Researcher: The surface this nanobody covers is mostly beta strand, with some adjoining loops, on LptC, a periplasmic lipopolysaccharide export protein from a Rhodothermaceae bacterium.

The target sequence is: MISQADSDLDESLPRLRISADHVQWVGESDTTIQHLQGLEKKVEVVIHDSTGAFSALLKADHVIYYKDEEYFIAEGGVLIETDDDRTLATERIGWWERDQLLRTDEFVHITTPEEIVSGMGLEATEDLSTYQIGRFRAEIMIDQ

The starting nanobody is: EVQLVESGGGLVQAGGSLRLSCVASGITLEGALLAWYRQPPGNERDWVATIKKGLTDYADSVKGRFTVSRDNAKNTLYLQMNSLEPEDTATYYCWDIVNDIWGQGTLVTVSS

The two are predicted to dock like this:
């Protein structure tokens, strides 16, 4: 892997291996925002489980990493494929890496070996073992 | 090199039927996660149907009228559209979701 995120990114994110054509930093002091761009190839984020085994691969045209929030936004042809044949496709998705939580208000396609489900909005675990389709703005207020 | 090409669009009267084709080159469609979308004039693209292997799913507006299928020998995705209504007028696109490849679309016009 030659085109990688900055070494600081690799050190703070031991579960992840990130490949991007271009990396740009925005921010000062204690706040760091990194924009990862796929020019010829999509940005790829390989996700490992706690044992170091492959868990999922995320691809997108653009990934934004908010270091202080431990939060990612992936956008542009977002695809997540897990090690157990589950997929998620959408235009844009938020990812809280610490909580292993995915959320979007966009239209999503989810597939498993047993079903295909599509709809507006999603909350899911990053391994797609649990997921719920639907718009969550009112429900988010309730769940907080 | 990877390409999806839709065909089969045209002018049809309400109540009629039409079959769209999406031929793939550079990739094999067997087992692929594929979708049909449509874009009505002046509107955003709307999901129509999705297929992977033997599993299918449809938008509510087309259930019972449209059928997605795949011919692996011809490397072709189909959309059979029955009981067409003027609201079905749109440019129809096929999409290989995993490879993120779209066709250029085929226009369907349903006249009243």
């Amino acid at each position: 892997m030659i085109s990688q995120a900055d070494s600081d990114l690799d050190e703070s994110l031991p579960r992840l291996r990130i490949s991007a054509d271009h990396v740009q930093w925005v921010g000062e002091s204690d706040t760091t925002i990194q924009h990862l761009q796929g020019l010829e190839k999509k940005v790829e984020v390989v996700i490992h489980d706690s044992t170091g085994a492959f868990s999922a691969l995320l691809k997108a045209d653009h990934v934004i990493y908010y270091k202080d929030e431990e939060y990612f936004i992936a956008e542009g042809g977002v695809l997540i494929e897990t090690d157990d044949d589950r997929t998620l496709a959408t235009e844009r998705i938020g990812w809280w890496e610490r909580d292993q939580l995915l959320r979007t208000d966009e239209f999503v396609h989810i597939t498993t070996p047993e079903e295909i489900v599509s709809g507006m909005g999603l909350e899911a675990t990053e391994d797609l073992s649990t997921y719920q389709i639907g718009r969550f703005r009112a429900e988010i207020m309730i769940d907080q | 090199e990877v390409q999806l090409v839709e065909s089969g669009g045209g002018l049809v009267q309400a109540g009629g039927s039409l079959r769209l084709s999406c031929v793939a080159s550079g990739i094999t469609l067997e087992g692929a996660l594929l979708a049909w979308y449509r874009q009505p004039p002046g509107n955003e693209r709307d999901w129509v149907a999705t297929i992977k292997k033997g599993l299918t799913d449809y938008a509510d507006s087309v259930k019972g009228r449209f059928t997605v299928s795949r011919d692996n020998a011809k490397n072709t995705l189909y959309l059979q559209m029955n009981s067409l209504e003027p609201e079905d007028t749109a440019t129809y696109y096929c999409w290989d979701i995993v490879n993120d490849i779209w066709g250029q679309g085929t226009l369907v016009t349903v006249s009243s």

How does the binder sit there?

Modeller: All the structures and binding effects here are computed, not measured, and may be mistaken. Numbering is sequential along each chain, with no antibody scheme. The binder's Y37, W47, W95 and I97 gather around target H109, while its CDR2 lies over target I116. Salt bridges join binder K52 to target D85 and binder D100 to target K42.

Researcher: What does I to N at position 51 of the binder do?

Modeller: The variant ranks lower than the start. I51, in CDR2, only grazes target I116, yet with asparagine the complex has no reliable placement. So little contact does not explain that; perhaps isoleucine supports the loop from within.

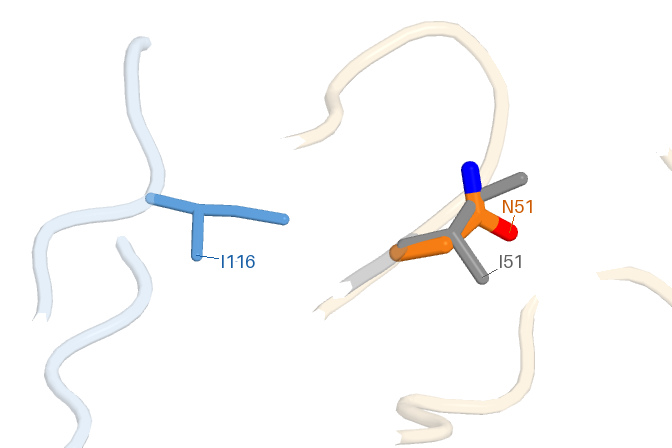
I to N at position 51 near target I116, with the old side chain gray, the new one orange and target residues blue. Only one of the repeated predictions is pictured each time, with dashes for its possible hydrogen bonds; some don't hold up in repeat predictions, and the text doesn't count them.

Researcher: And D to E at position 100?

Modeller: Predicted binding is reduced. D100, in CDR3, rests against target K42 and forms a salt bridge with it. Glutamate keeps the charge but is one carbon longer, and the binder's position becomes uncertain. I infer that reach matters here.

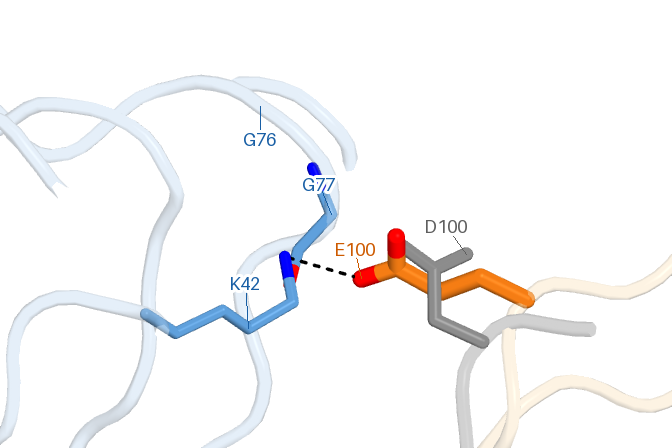
D to E at position 100, with target K42, G76 and G77.

Researcher: What about D to N at position 100?

Modeller: That is predicted to weaken binding. Asparagine is about the size of aspartate but neutral, so it cannot form the salt bridge with target K42. No dependable binding mode emerges, which suggests that shape alone is insufficient.

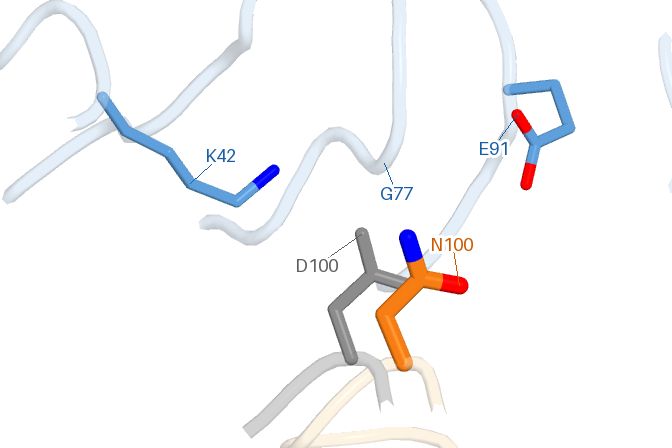
D to N at position 100, beside target K42, G77 and E91.

Researcher: How does I to F at position 51 fare?

Modeller: It ranks lower, with no trustworthy arrangement of the two proteins. The light touch of I51 on target I116 again explains little. Since both a polar and an aromatic replacement lose ground, CDR2 may depend on the branched, nonpolar shape of isoleucine.

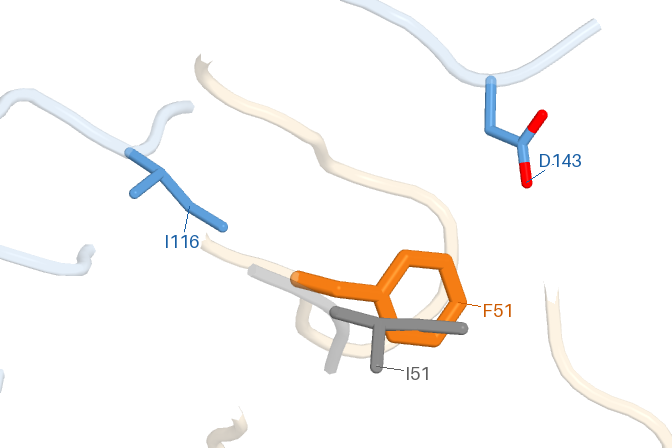
I to F at position 51, with target I116 and D143.

Researcher: What happens with D to S at position 100?

Modeller: The substitution is predicted to destabilize the complex. Serine is short and uncharged, a poor substitute for the acid facing target K42, and the docking is unresolved. Together, these replacements suggest that the site wants both the charge and the length of aspartate.

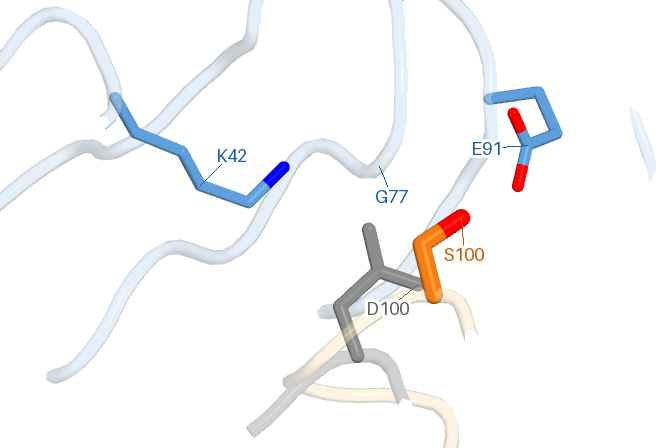
D to S at position 100, near target K42, G77 and E91.

Researcher: And L to G at position 55?

Modeller: This variant ranks lower. L55, in CDR2, lies against target E115 and I116. Glycine removes that side chain and makes the backbone more flexible, and either effect could be why the binder finds no clear seat.

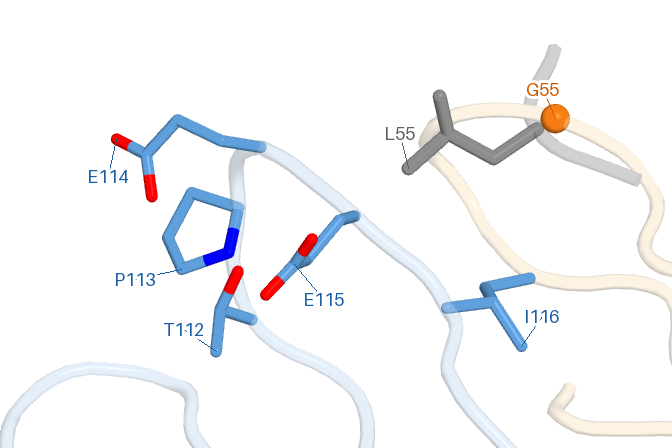
L to G at position 55, overlaid on the earlier design's pose, with target T112, P113, E114, E115 and I116.

Researcher: What about L to I at position 55?

Modeller: Predicted binding is reduced. Isoleucine is as large and as nonpolar as leucine, but branches closer to the backbone. Its contacts are too uncertain to describe, though the result suggests that leucine's fit against target E115 and I116 depends on its particular shape.

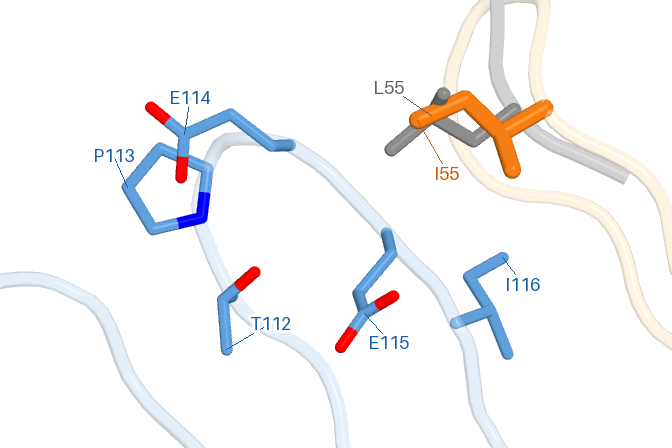
L to I at position 55, with target T112 through I116.

Researcher: What comes of T to K at position 50?

Modeller: It is predicted to weaken binding. T50 is a compact CDR2 residue nestled against target I116, and with lysine the complex has no convincing geometry. A long, charged side chain probably lacks room, or pays a penalty for being buried beside a nonpolar residue.

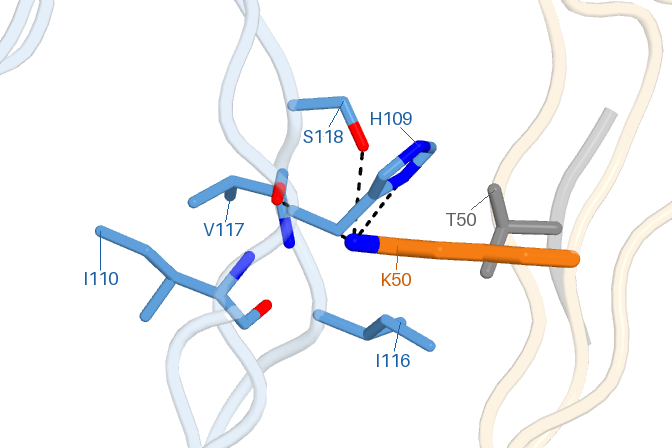
T to K at position 50, with target H109, I110, I116, V117 and S118.

Researcher: And I to Y at position 97?

Modeller: The variant ranks lower. I97, in CDR3, is one of the side chains enclosing target H109. Tyrosine can stack with histidine in principle, but no credible placement is found here. Its larger ring may crowd the group.

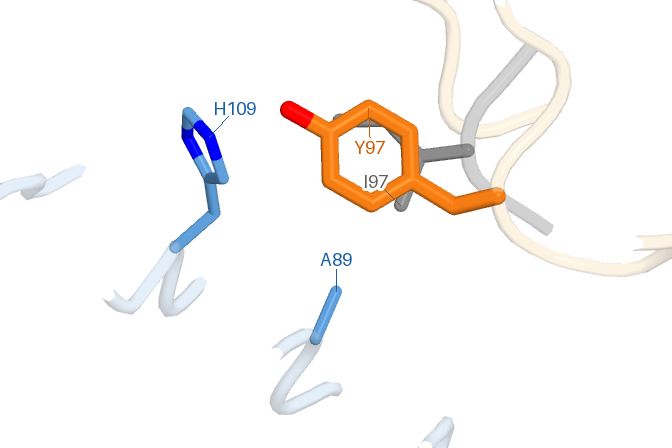
I to Y at position 97, beside target A89 and H109.

Researcher: What does W to T at position 95 do?

Modeller: That substitution is predicted to destabilize the complex, so the start remains the best design so far. W95, in CDR3, also leans on target H109, and with threonine the binder's orientation is unclear. Losing the large ring could leave a gap at the interface or deprive CDR3 of support.

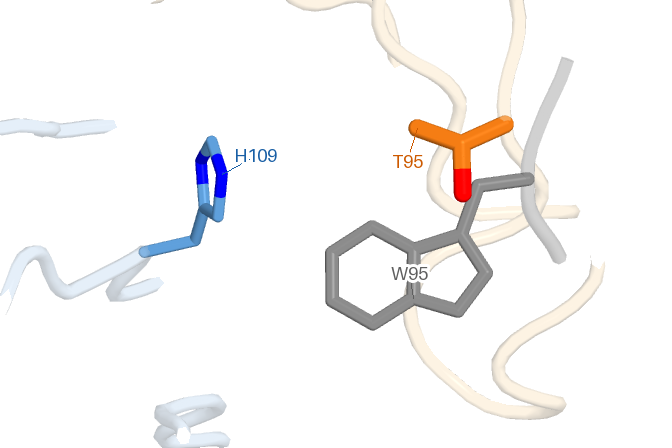
W to T at position 95, next to target H109.

Researcher: How about V to T at position 98?

Modeller: Predicted binding is improved, and this becomes the best design so far. V98, in CDR3, sits against target L79, whereas threonine only brushes target L79 and E81. New contacts appear over in CDR2: binder K53 forms a salt bridge with target D85, binder L55 reaches target E114, and binder D57 meets target I116. Exchanging a methyl for a hydroxyl may let the nanobody settle slightly differently, so the benefit seems indirect.

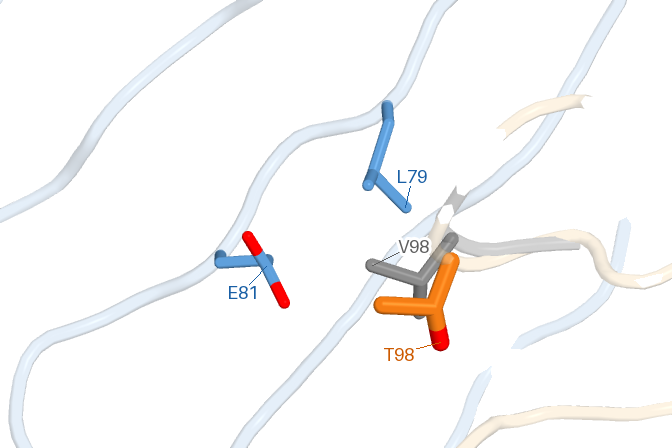
V to T at position 98, with target L79 and E81.

Researcher: With T98 kept, what does L to F at position 33 do?

Modeller: It ranks higher and takes over as the best design so far. L33, in CDR1, contacts only target T111. Phenylalanine keeps that contact and extends to target T87, H109 and I116, although binder D57 loses touch with target I116. The flat ring appears to fill space over the strands that leucine leaves open.

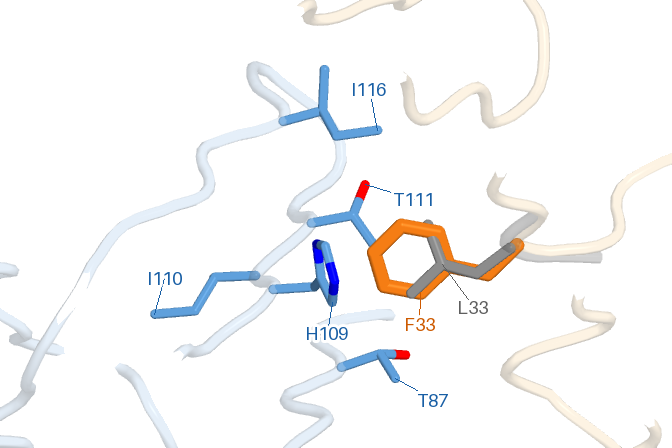
L to F at position 33, with target T87, H109, I110, T111 and I116.

Researcher: On the design with F33 and T98, what about L to E at position 55?

Modeller: The variant ranks far lower and is dropped. L55 now lies along target E114, E115 and I116, and with glutamate no firm binding mode remains. It presumably sacrifices leucine's nonpolar fit, as the other replacements may, and adds repulsion from the neighbouring target acids.

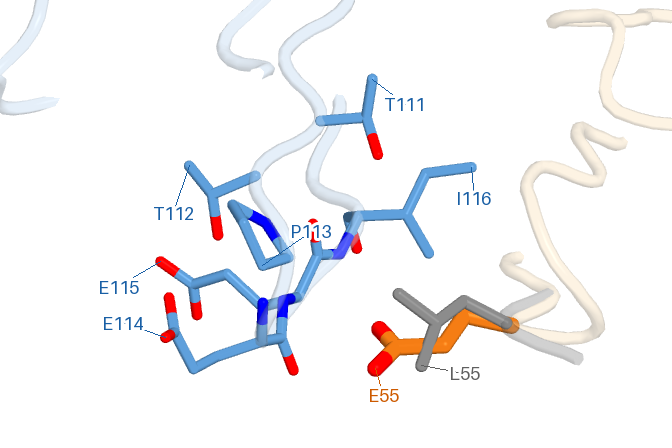
L to E at position 55, overlaid on the earlier design's pose, with target T111 through I116.

Researcher: And G to R at position 54?

Modeller: It is predicted to strengthen binding, giving a new best design so far. Neither glycine nor arginine at this CDR2 position makes a lasting contact with the target, so contacts do not explain the gain. Arginine might restrain the loop or be drawn toward the acidic target from a distance, but both ideas are conjecture.

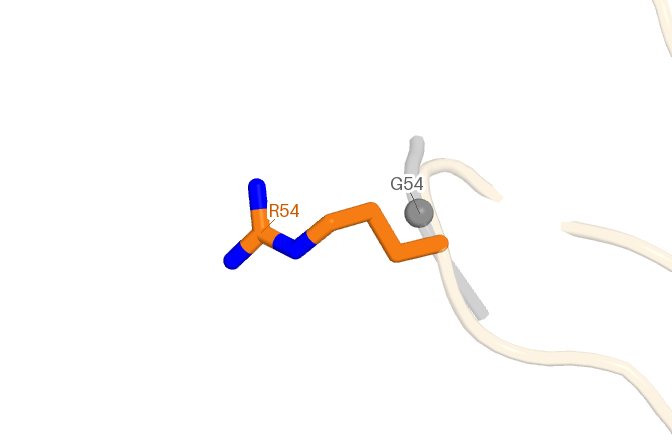
G to R at position 54, with no target residue near enough to be drawn.

Researcher: With R54 carried forward too, what does F to W at position 33 do?

Modeller: Predicted binding is reduced, so phenylalanine stays. Tryptophan keeps target T87, H109 and T111 and adds L88, A89 and I110, but gives up I116. Meanwhile binder K52 and K53 lose their salt bridges to target D85, and binder L55 leaves target E114. The bigger ring seems to win local contact at the cost of shifting CDR2.

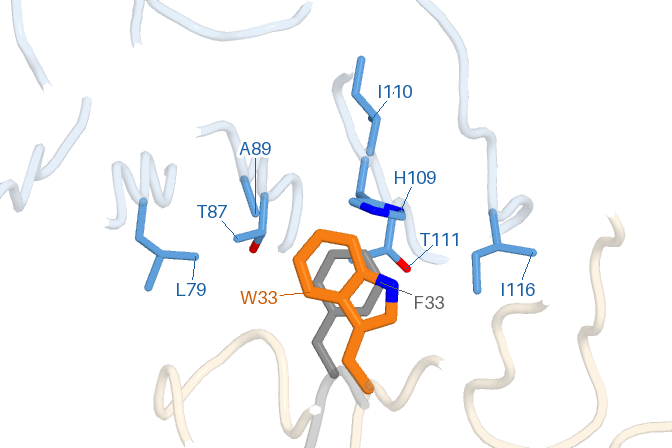
F to W at position 33, with target L79, T87, A89, H109, I110, T111 and I116.

Researcher: Which design is best overall?

Modeller: The one combining L to F at position 33, G to R at position 54 and V to T at position 98. It ranks far higher than the start, and its predicted interface is moderately confident.

Its sequence is: EVQLVESGGGLVQAGGSLRLSCVASGITLEGAFLAWYRQPPGNERDWVATIKKRLTDYADSVKGRFTVSRDNAKNTLYLQMNSLEPEDTATYYCWDITNDIWGQGTLVTVSS

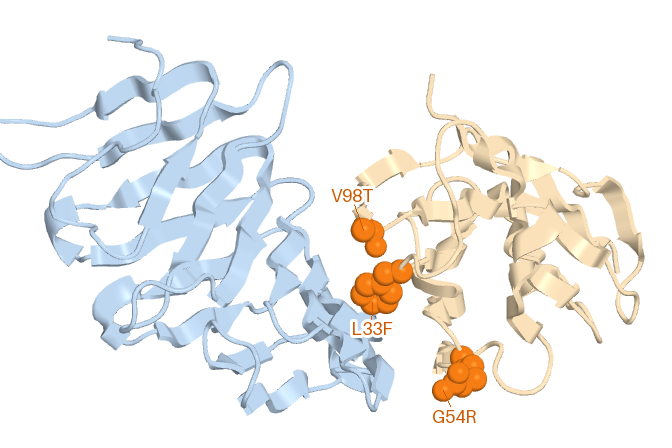
The whole final complex, with the target pale blue, the binder pale orange and side chains that differ from the start as orange spheres.

Researcher: What does this target want from a binder?

Modeller: The predictions favor a close, largely aromatic cover over target H109 and I116. Binder F33 spans both, with phenylalanine preferred to leucine or tryptophan. Binder Y37 hydrogen bonds to target H109, and binder W47 covers target F107, H109 and S118. Compact T50, I97 and a leucine at position 55 complete the binder's packing, while its D57 hydrogen bonds to the backbone of target S118.

Around that centre, they favor matched charges: binder K52 and K53 for target D85, and aspartate at position 100 for target K42, even though target D61 is close by. Binder R54 and T98 help without any clear contact of their own, and I51 and W95 are worth keeping, possibly as supports. The predictions argue against added bulk at positions 50 and 97, a ring at position 33 that displaces the salt bridges, and especially an acid at position 55 facing target E114 and E115.